Biochemist: The target is a YugN family protein from Paenibacillus: MIIENSGLNGLKSELGYLDEAAEKAGFFRGQWEYTRATYDLKIEDSQSEDVYYLRVNTRAIEGKLENPHAVLIIEDVYIGLSTFPHGLDYETPIPKHVMDVANKGIQALYSALS

The starting binder is a nanobody, numbered sequentially along its chain: QVQLQESGGGLVQPGGSLRLSCAASGSISNIHAMGWYRQTPGNQRELVATIFRNGYIDYADSLKGRFTISRENAENTVYLQMNSLKPEDTAIYYCKYIILTSRAGLEDYWGQGTQVTVSS

Folding the sequences together gives this model.
């Protein structure tokens, strides 16, 4: 599920600050290349034992990810259900209590980047 | 207000050299990066080189070795030494400063551009 009104889309940050802000908000850097990175927040649903990932996609608009001063832009924010063995399902509806945790994570990241 | 002034452009023969400079006018602090881009008609601006405040340098792969970026910290000035110039280097060269305006706030400032022409 794409989260279109996260308030994160279009925000710019240097890589070093983004890594620190993401870590403080409970995210970790998932996938990355020379010019792209994702930041993932793991959400464990104690009610269903399902696992969800809130994913923040970024792209380097200046420099490369080997440089902590590279400038990244947040492009998309989305959430998916973790599937065996290593997939994400973006079509299964997200429970409200899971979405509430995701929104808190988004707000925490936004505040750290503001 | 930050205003950027490029200089050092002009006409040069193939194999020649030019040194571009870009100085910021006014009071400027928190420079995150200084760099050079170039543009030919009908194309997007492309990276030439960027130097970050921590000393990291990002060159366009095709230009590494011929072009060298440097800075003068005391004067907030960035230079581009261009050697072994080729007709394909003909373009408008723009300087770009990236200014840190807040913890996550980054703003781009562009110069007006200087024409570099390598005669065929």

Where do they meet?

Structural biologist: The nanobody covers target strand residues Ser13, Glu14, Glu62 and Val71, the loop around His69, and helical Leu113. Its Tyr37, Thr50 and Lys96 converge on the target's Glu62. Every structure and binding outcome here is computed rather than measured.

Biochemist: What happens with Ala33 to Ser in CDR1 and Gly105 to Leu in CDR3?

Structural biologist: The pair is predicted to stabilize the complex greatly and becomes the baseline. Neither original residue holds a steady contact. Now Ser33 grazes target Glu62, and Leu105 rests against target Leu11 and Leu113. Covering those hydrophobic side chains plausibly helps, though the mutations aren't tested separately.

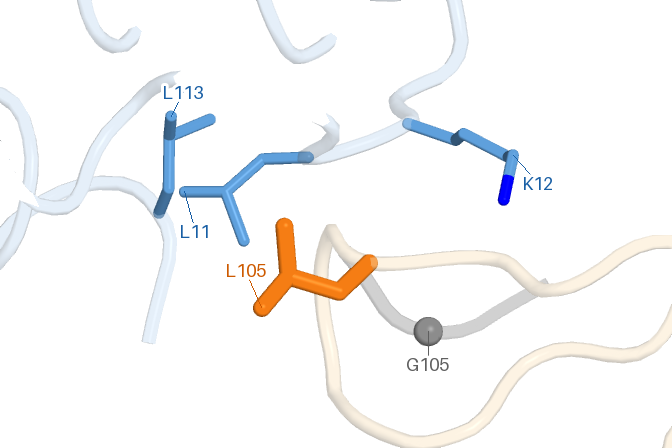
Gly105 to Leu near target Leu11, Lys12 and Leu113, with the old side chain gray, the new one orange and target residues blue. The close-ups each come from a single predicted structure, whose polar contacts are dashed; the text goes by what most predictions agree on, which may be fewer bonds.

Biochemist: And Tyr56 to Trp in CDR2, with Leu106 to Ile in CDR3?

Structural biologist: That is a much poorer predicted binder. Trp56 meets target Asn67 more fully than tyrosine does. Ile106 keeps leucine's backbone hydrogen bond to target Lys12 but loses Ser13 and Glu14. Branching nearer the backbone may fit that strand badly.

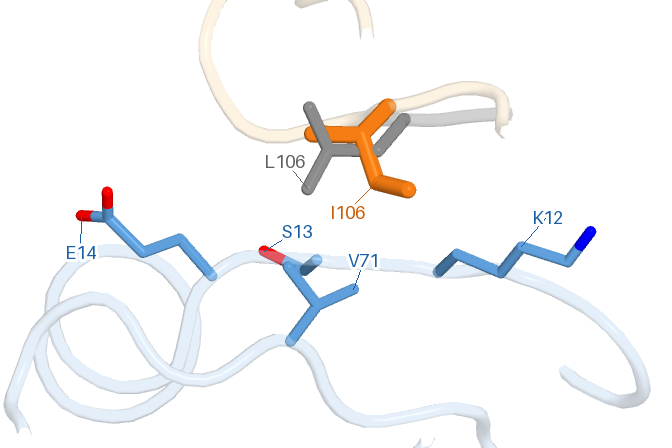
Leu106 to Ile beside target Lys12, Ser13, Glu14 and Val71.

Biochemist: What about Tyr56 to Asp, with Asp108 to Asn in CDR3?

Structural biologist: The variant is far inferior by the score and has no reliable docked structure. In the baseline, Tyr56 only brushes target Asn67, while Asp108 forms a salt bridge with target Lys12. Neutral asparagine cannot replace that charge, which may be part of the cost.

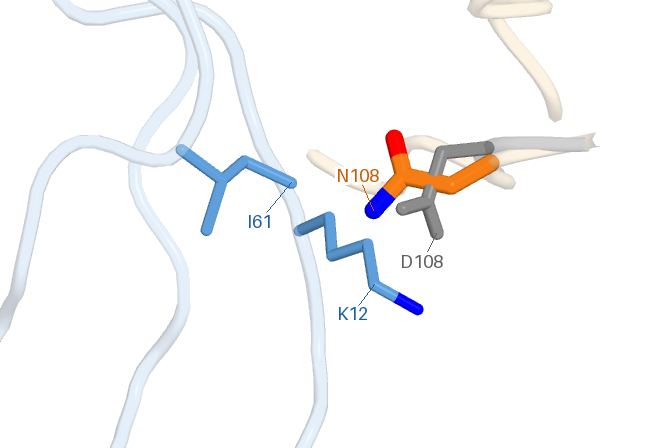
Asp108 to Asn, laid onto the baseline's pose, with target Lys12 and Ile61.

Biochemist: How does Thr50 to His in CDR2 fare?

Structural biologist: It is predicted to be about neutral, so the baseline stays. Histidine still touches target Glu62 but lacks threonine's hydrogen bond. Binder Lys96 loses its bond to target Ile61's backbone, while binder Arg53 gains a salt bridge with target Glu14. Such trades may cancel.

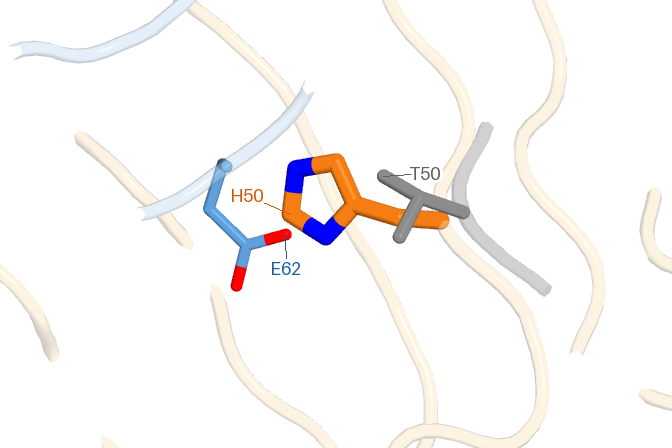
Thr50 to His beside target Glu62.

Biochemist: Suppose Leu105 goes to Val and Leu106 to Ala?

Structural biologist: That is expected to reduce affinity. Val105 no longer reaches target Leu11 and scarcely meets Leu113. Ala106 stays against target Lys12 but gives up Ser13, Glu14 and Val71. The shorter side chains probably leave too much surface uncovered.

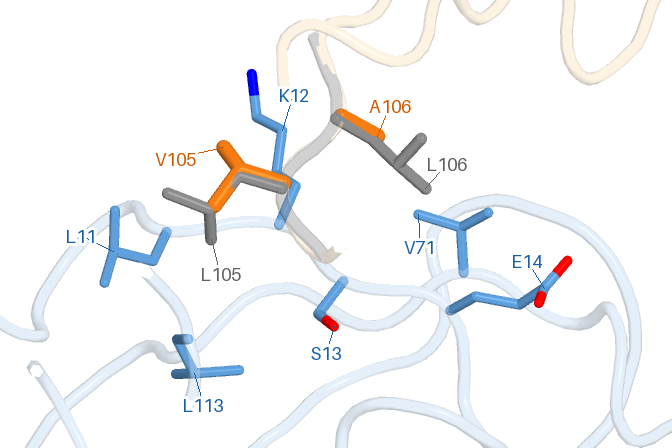
Leu105 to Val and Leu106 to Ala, with target Leu11, Lys12, Val71 and Leu113.

Biochemist: What of Asn54 to Leu in CDR2 and Lys96 to Ile in CDR3?

Structural biologist: They are predicted to destabilize the complex severely, leaving its geometry uncertain. Asn54 normally hydrogen-bonds to target His69, and Lys96 pairs with target Glu62 and bonds to Ile61's backbone. Hydrocarbon side chains can do none of this.

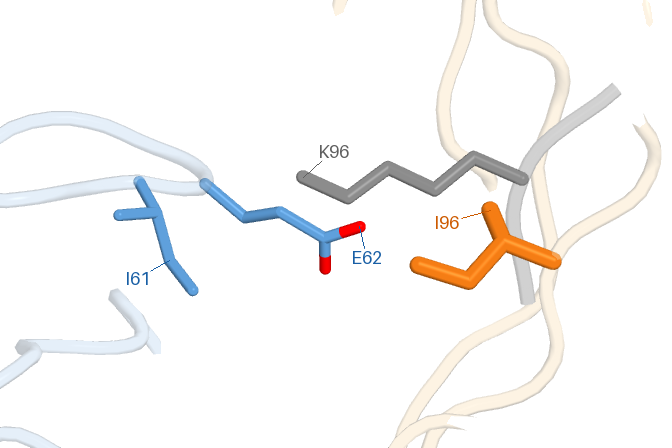
Lys96 to Ile near target Ile61 and Glu62.

Biochemist: And His32 to Tyr, in CDR1?

Structural biologist: This mutation is predicted to be strongly deleterious. Tyrosine preserves the hydrogen bonds to target Glu14 and His69's backbone, and even touches Val71. However, binder Phe52 loses target Glu62, and binder Ile98 loses Val71. The larger ring may displace its neighbors, though the contacts don't fully explain so large a drop.

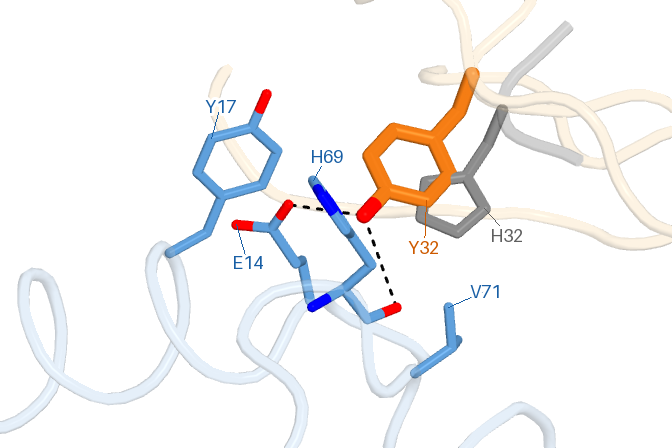
His32 to Tyr among target Glu14, Tyr17, His69 and Val71.

Biochemist: How about Asn54 to Thr with Leu106 to Asn?

Structural biologist: Predicted affinity is reduced sharply. Thr54 touches target His69 without asparagine's hydrogen bond. Asn106 gains a bond to target Glu14's backbone but loses Ser13. An amide beside target Val71 may be a poor substitute for leucine, though either mutation could be responsible.

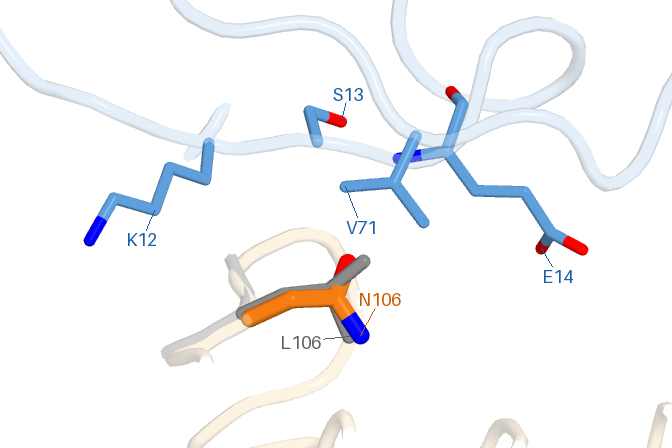
Leu106 to Asn beside target Lys12, Ser13, Glu14 and Val71.

Biochemist: What comes of Tyr56 to Arg, with Glu107 to Leu in CDR3?

Structural biologist: A far poorer predicted binder, which the model cannot place with confidence. Leucine removes Glu107's salt bridge to target Lys12, and arginine replaces a ring lightly touching target Asn67. Lys12 may need both acidic partners, but each removal so far also changes position 56.

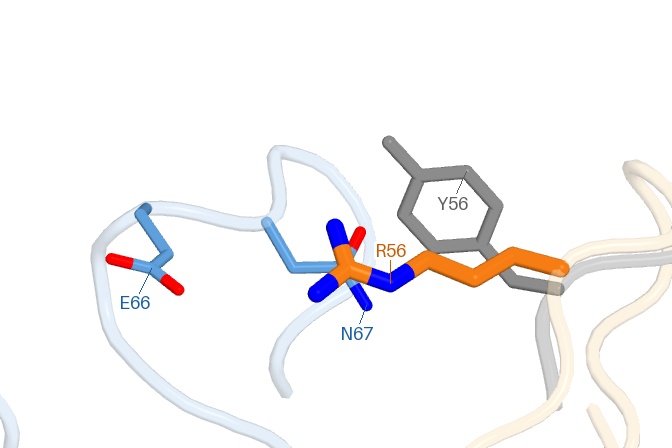
Tyr56 to Arg near target Glu66 and Asn67.

Biochemist: And Ser102 to Thr in CDR3, with Leu106 to Ile?

Structural biologist: By the score, that is much inferior. Where serine only skims the target's C-terminus, Thr102 bonds to Leu113's backbone and contacts Ser114. Yet Ile106 again loses target Ser13 and Glu14. Its presence in both poor variants casts suspicion on isoleucine.

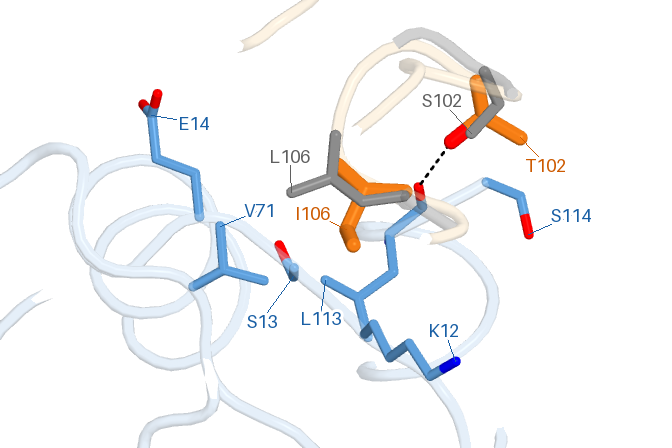
Ser102 to Thr and Leu106 to Ile, with target Ser13, Glu14, Leu113 and Ser114.

Biochemist: What about His32 to Leu, with Ala104 to Tyr in CDR3?

Structural biologist: The combination is predicted to be deleterious. Tyr104 keeps alanine's contacts with target Tyr17 and Leu113, reaches Ala21 and hydrogen-bonds to Glu20. Leu32, however, forfeits histidine's bonds to target Glu14 and His69, which may outweigh those gains.

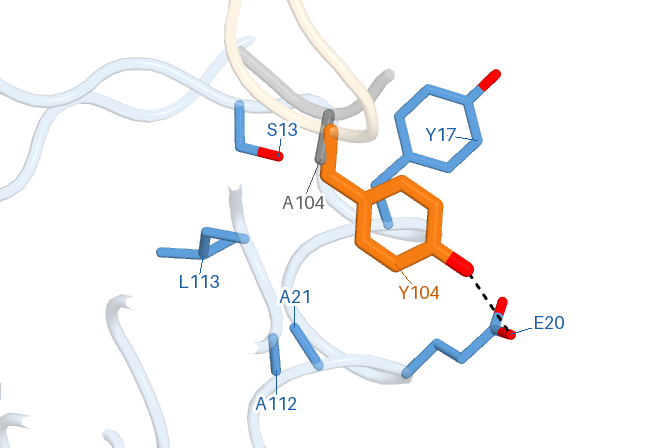
Ala104 to Tyr among target Tyr17, Glu20, Ala21 and Leu113.

Biochemist: Suppose Leu106 becomes Gln and Asp108 becomes Ala?

Structural biologist: Expect a steep reduction in affinity, with no dependable predicted pose. Glutamine puts a polar group where leucine meets target Val71, and alanine removes a salt bridge to target Lys12. Either could loosen CDR3's hold.

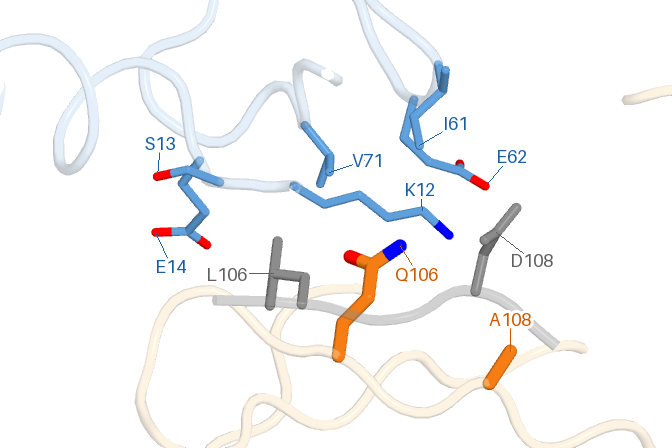
Leu106 to Gln and Asp108 to Ala, with target Lys12, Ser13, Glu14 and Val71.

Biochemist: How do Ser33 to Asn and Leu105 to Phe compare?

Structural biologist: They are predicted to destabilize the complex greatly, and no trustworthy arrangement emerges. Both enlarge a side chain, one at the edge of target Glu62, the other against target Leu11 and Leu113. Crowding at either spot is possible, but remains a guess.

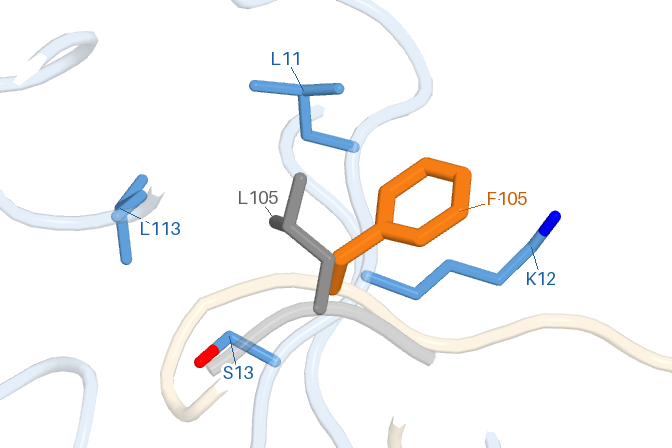
Leu105 to Phe, laid onto the baseline's pose, with target Leu11, Lys12, Ser13 and Leu113.

Biochemist: And Leu106 to Glu alone?

Structural biologist: That alone makes a much poorer predicted binder, with its placement unresolved. Leucine lies against target Val71 and the strand from Lys12 to Glu14. A carboxylate there would probably shed water beside a hydrophobic residue while facing repulsion from Glu14.

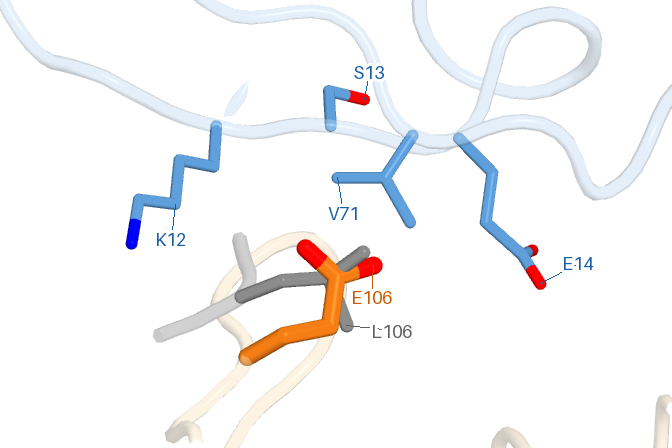
Leu106 to Glu near target Lys12, Ser13, Glu14 and Val71.

Biochemist: What does Leu100 to Phe do in CDR3?

Structural biologist: It is expected to enhance affinity, and this variant becomes the baseline. Leucine has no consistent target partner, whereas phenylalanine reaches Tyr17 on a target helix. The added aromatic contact is the likely reason.

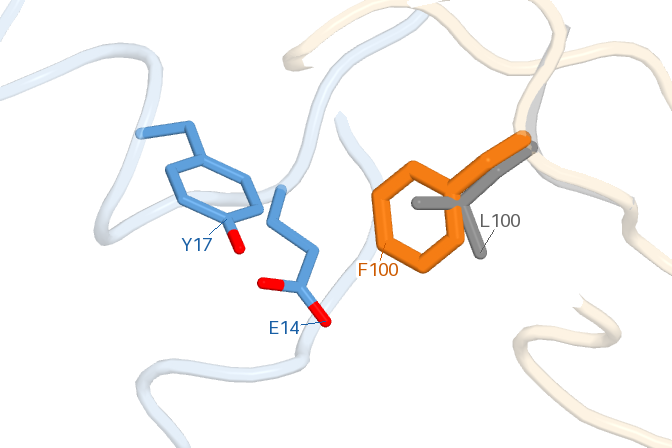
Leu100 to Phe near target Glu14 and Tyr17.

Biochemist: From there, what about Ile98 to Val in CDR3 and Leu106 to Met?

Structural biologist: The result is inferior by the score. Val98 keeps target Val71 but loses Glu62. Met106 retains leucine's contacts and also touches target Glu14. The shorter reach at 98 or methionine's flexibility could account for the decline.

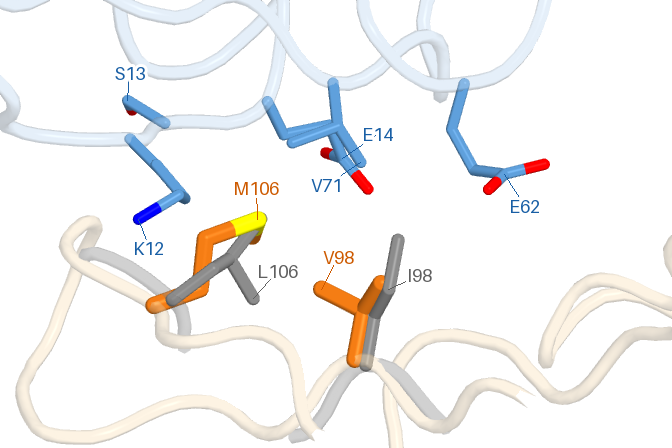
Ile98 to Val and Leu106 to Met, with target Lys12, Glu14, Glu62 and Val71.

Biochemist: And Asp58 to Asn in CDR2, with Arg103 to Thr in CDR3?

Structural biologist: Together they are predicted to destabilize the complex. Position 58 just grazes target Gly63 either way. Thr103 trades arginine's salt bridge with target Glu20 for a faint contact with Tyr17, making that lost charge pair the likelier cause.

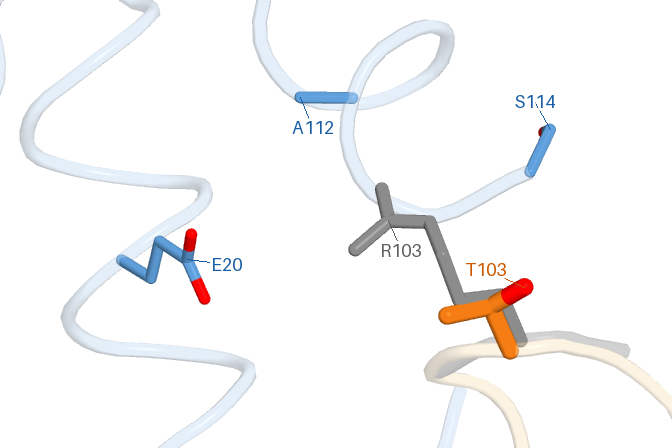
Arg103 to Thr, with target Glu20, Ala112 and Ser114.

Biochemist: What about Thr50 to His together with Ile98 to Tyr?

Structural biologist: This is predicted to be beneficial and becomes the baseline. Tyr98 keeps isoleucine's contacts with target Glu62 and Val71 and hydrogen-bonds to Glu62, perhaps replacing the bond lost at 50. Binder Arg53 also engages target Glu14 and Tyr17. His50 alone is neutral in the earlier baseline, which points toward Tyr98, though the two may cooperate.

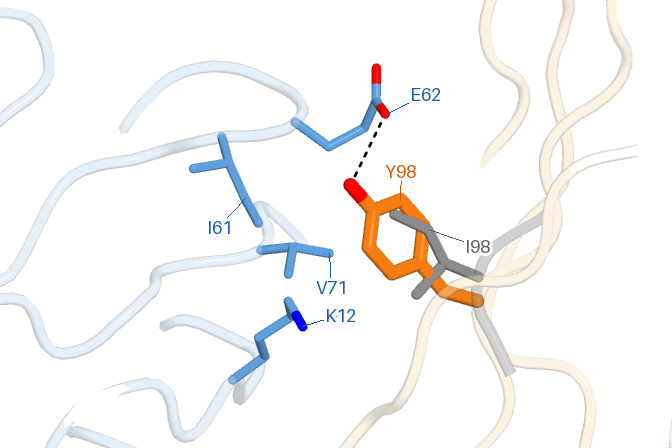
Ile98 to Tyr, with target Lys12, Ile61, Glu62 and Val71.

Biochemist: Which design is best overall?

Structural biologist: That one, carrying Ala33 to Ser, Thr50 to His, Ile98 to Tyr, Leu100 to Phe and Gly105 to Leu. It is a far better predicted binder than the start, with a confidently modelled interface.

Its sequence is: QVQLQESGGGLVQPGGSLRLSCAASGSISNIHSMGWYRQTPGNQRELVAHIFRNGYIDYADSLKGRFTISRENAENTVYLQMNSLKPEDTAIYYCKYYIFTSRALLEDYWGQGTQVTVSS

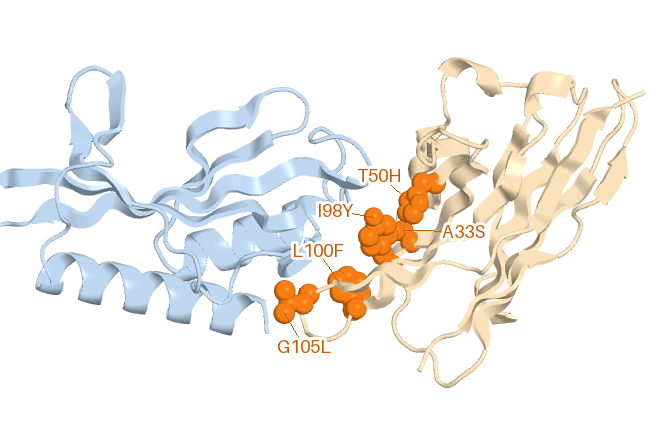
The whole final complex, with the target pale blue, the binder pale orange and side chains differing from the start as orange spheres.

Biochemist: So what does this target want from a binder?

Structural biologist: The predictions favor well-fitted hydrophobic side chains in CDR3: Leu105 against target Leu11 and Leu113, Leu106 against target Ser13 and Val71, and Phe100 against target Tyr17. Around them, they favor complementary charges: binder Glu107 and Asp108 for target Lys12, Arg103 for target Glu20, and Arg53 for target Glu14. Target Glu62 suits binder Lys96's positive charge and the hydroxyls of Tyr37 and Tyr98, while binder His32 bonds to target Glu14 and His69.

The clearest things to avoid are an acid at binder position 106 and tyrosine at 32. With less certainty, because those mutations come in pairs, the predictions also disfavor other replacements for Leu106, resizing Leu105, and removing salt bridges.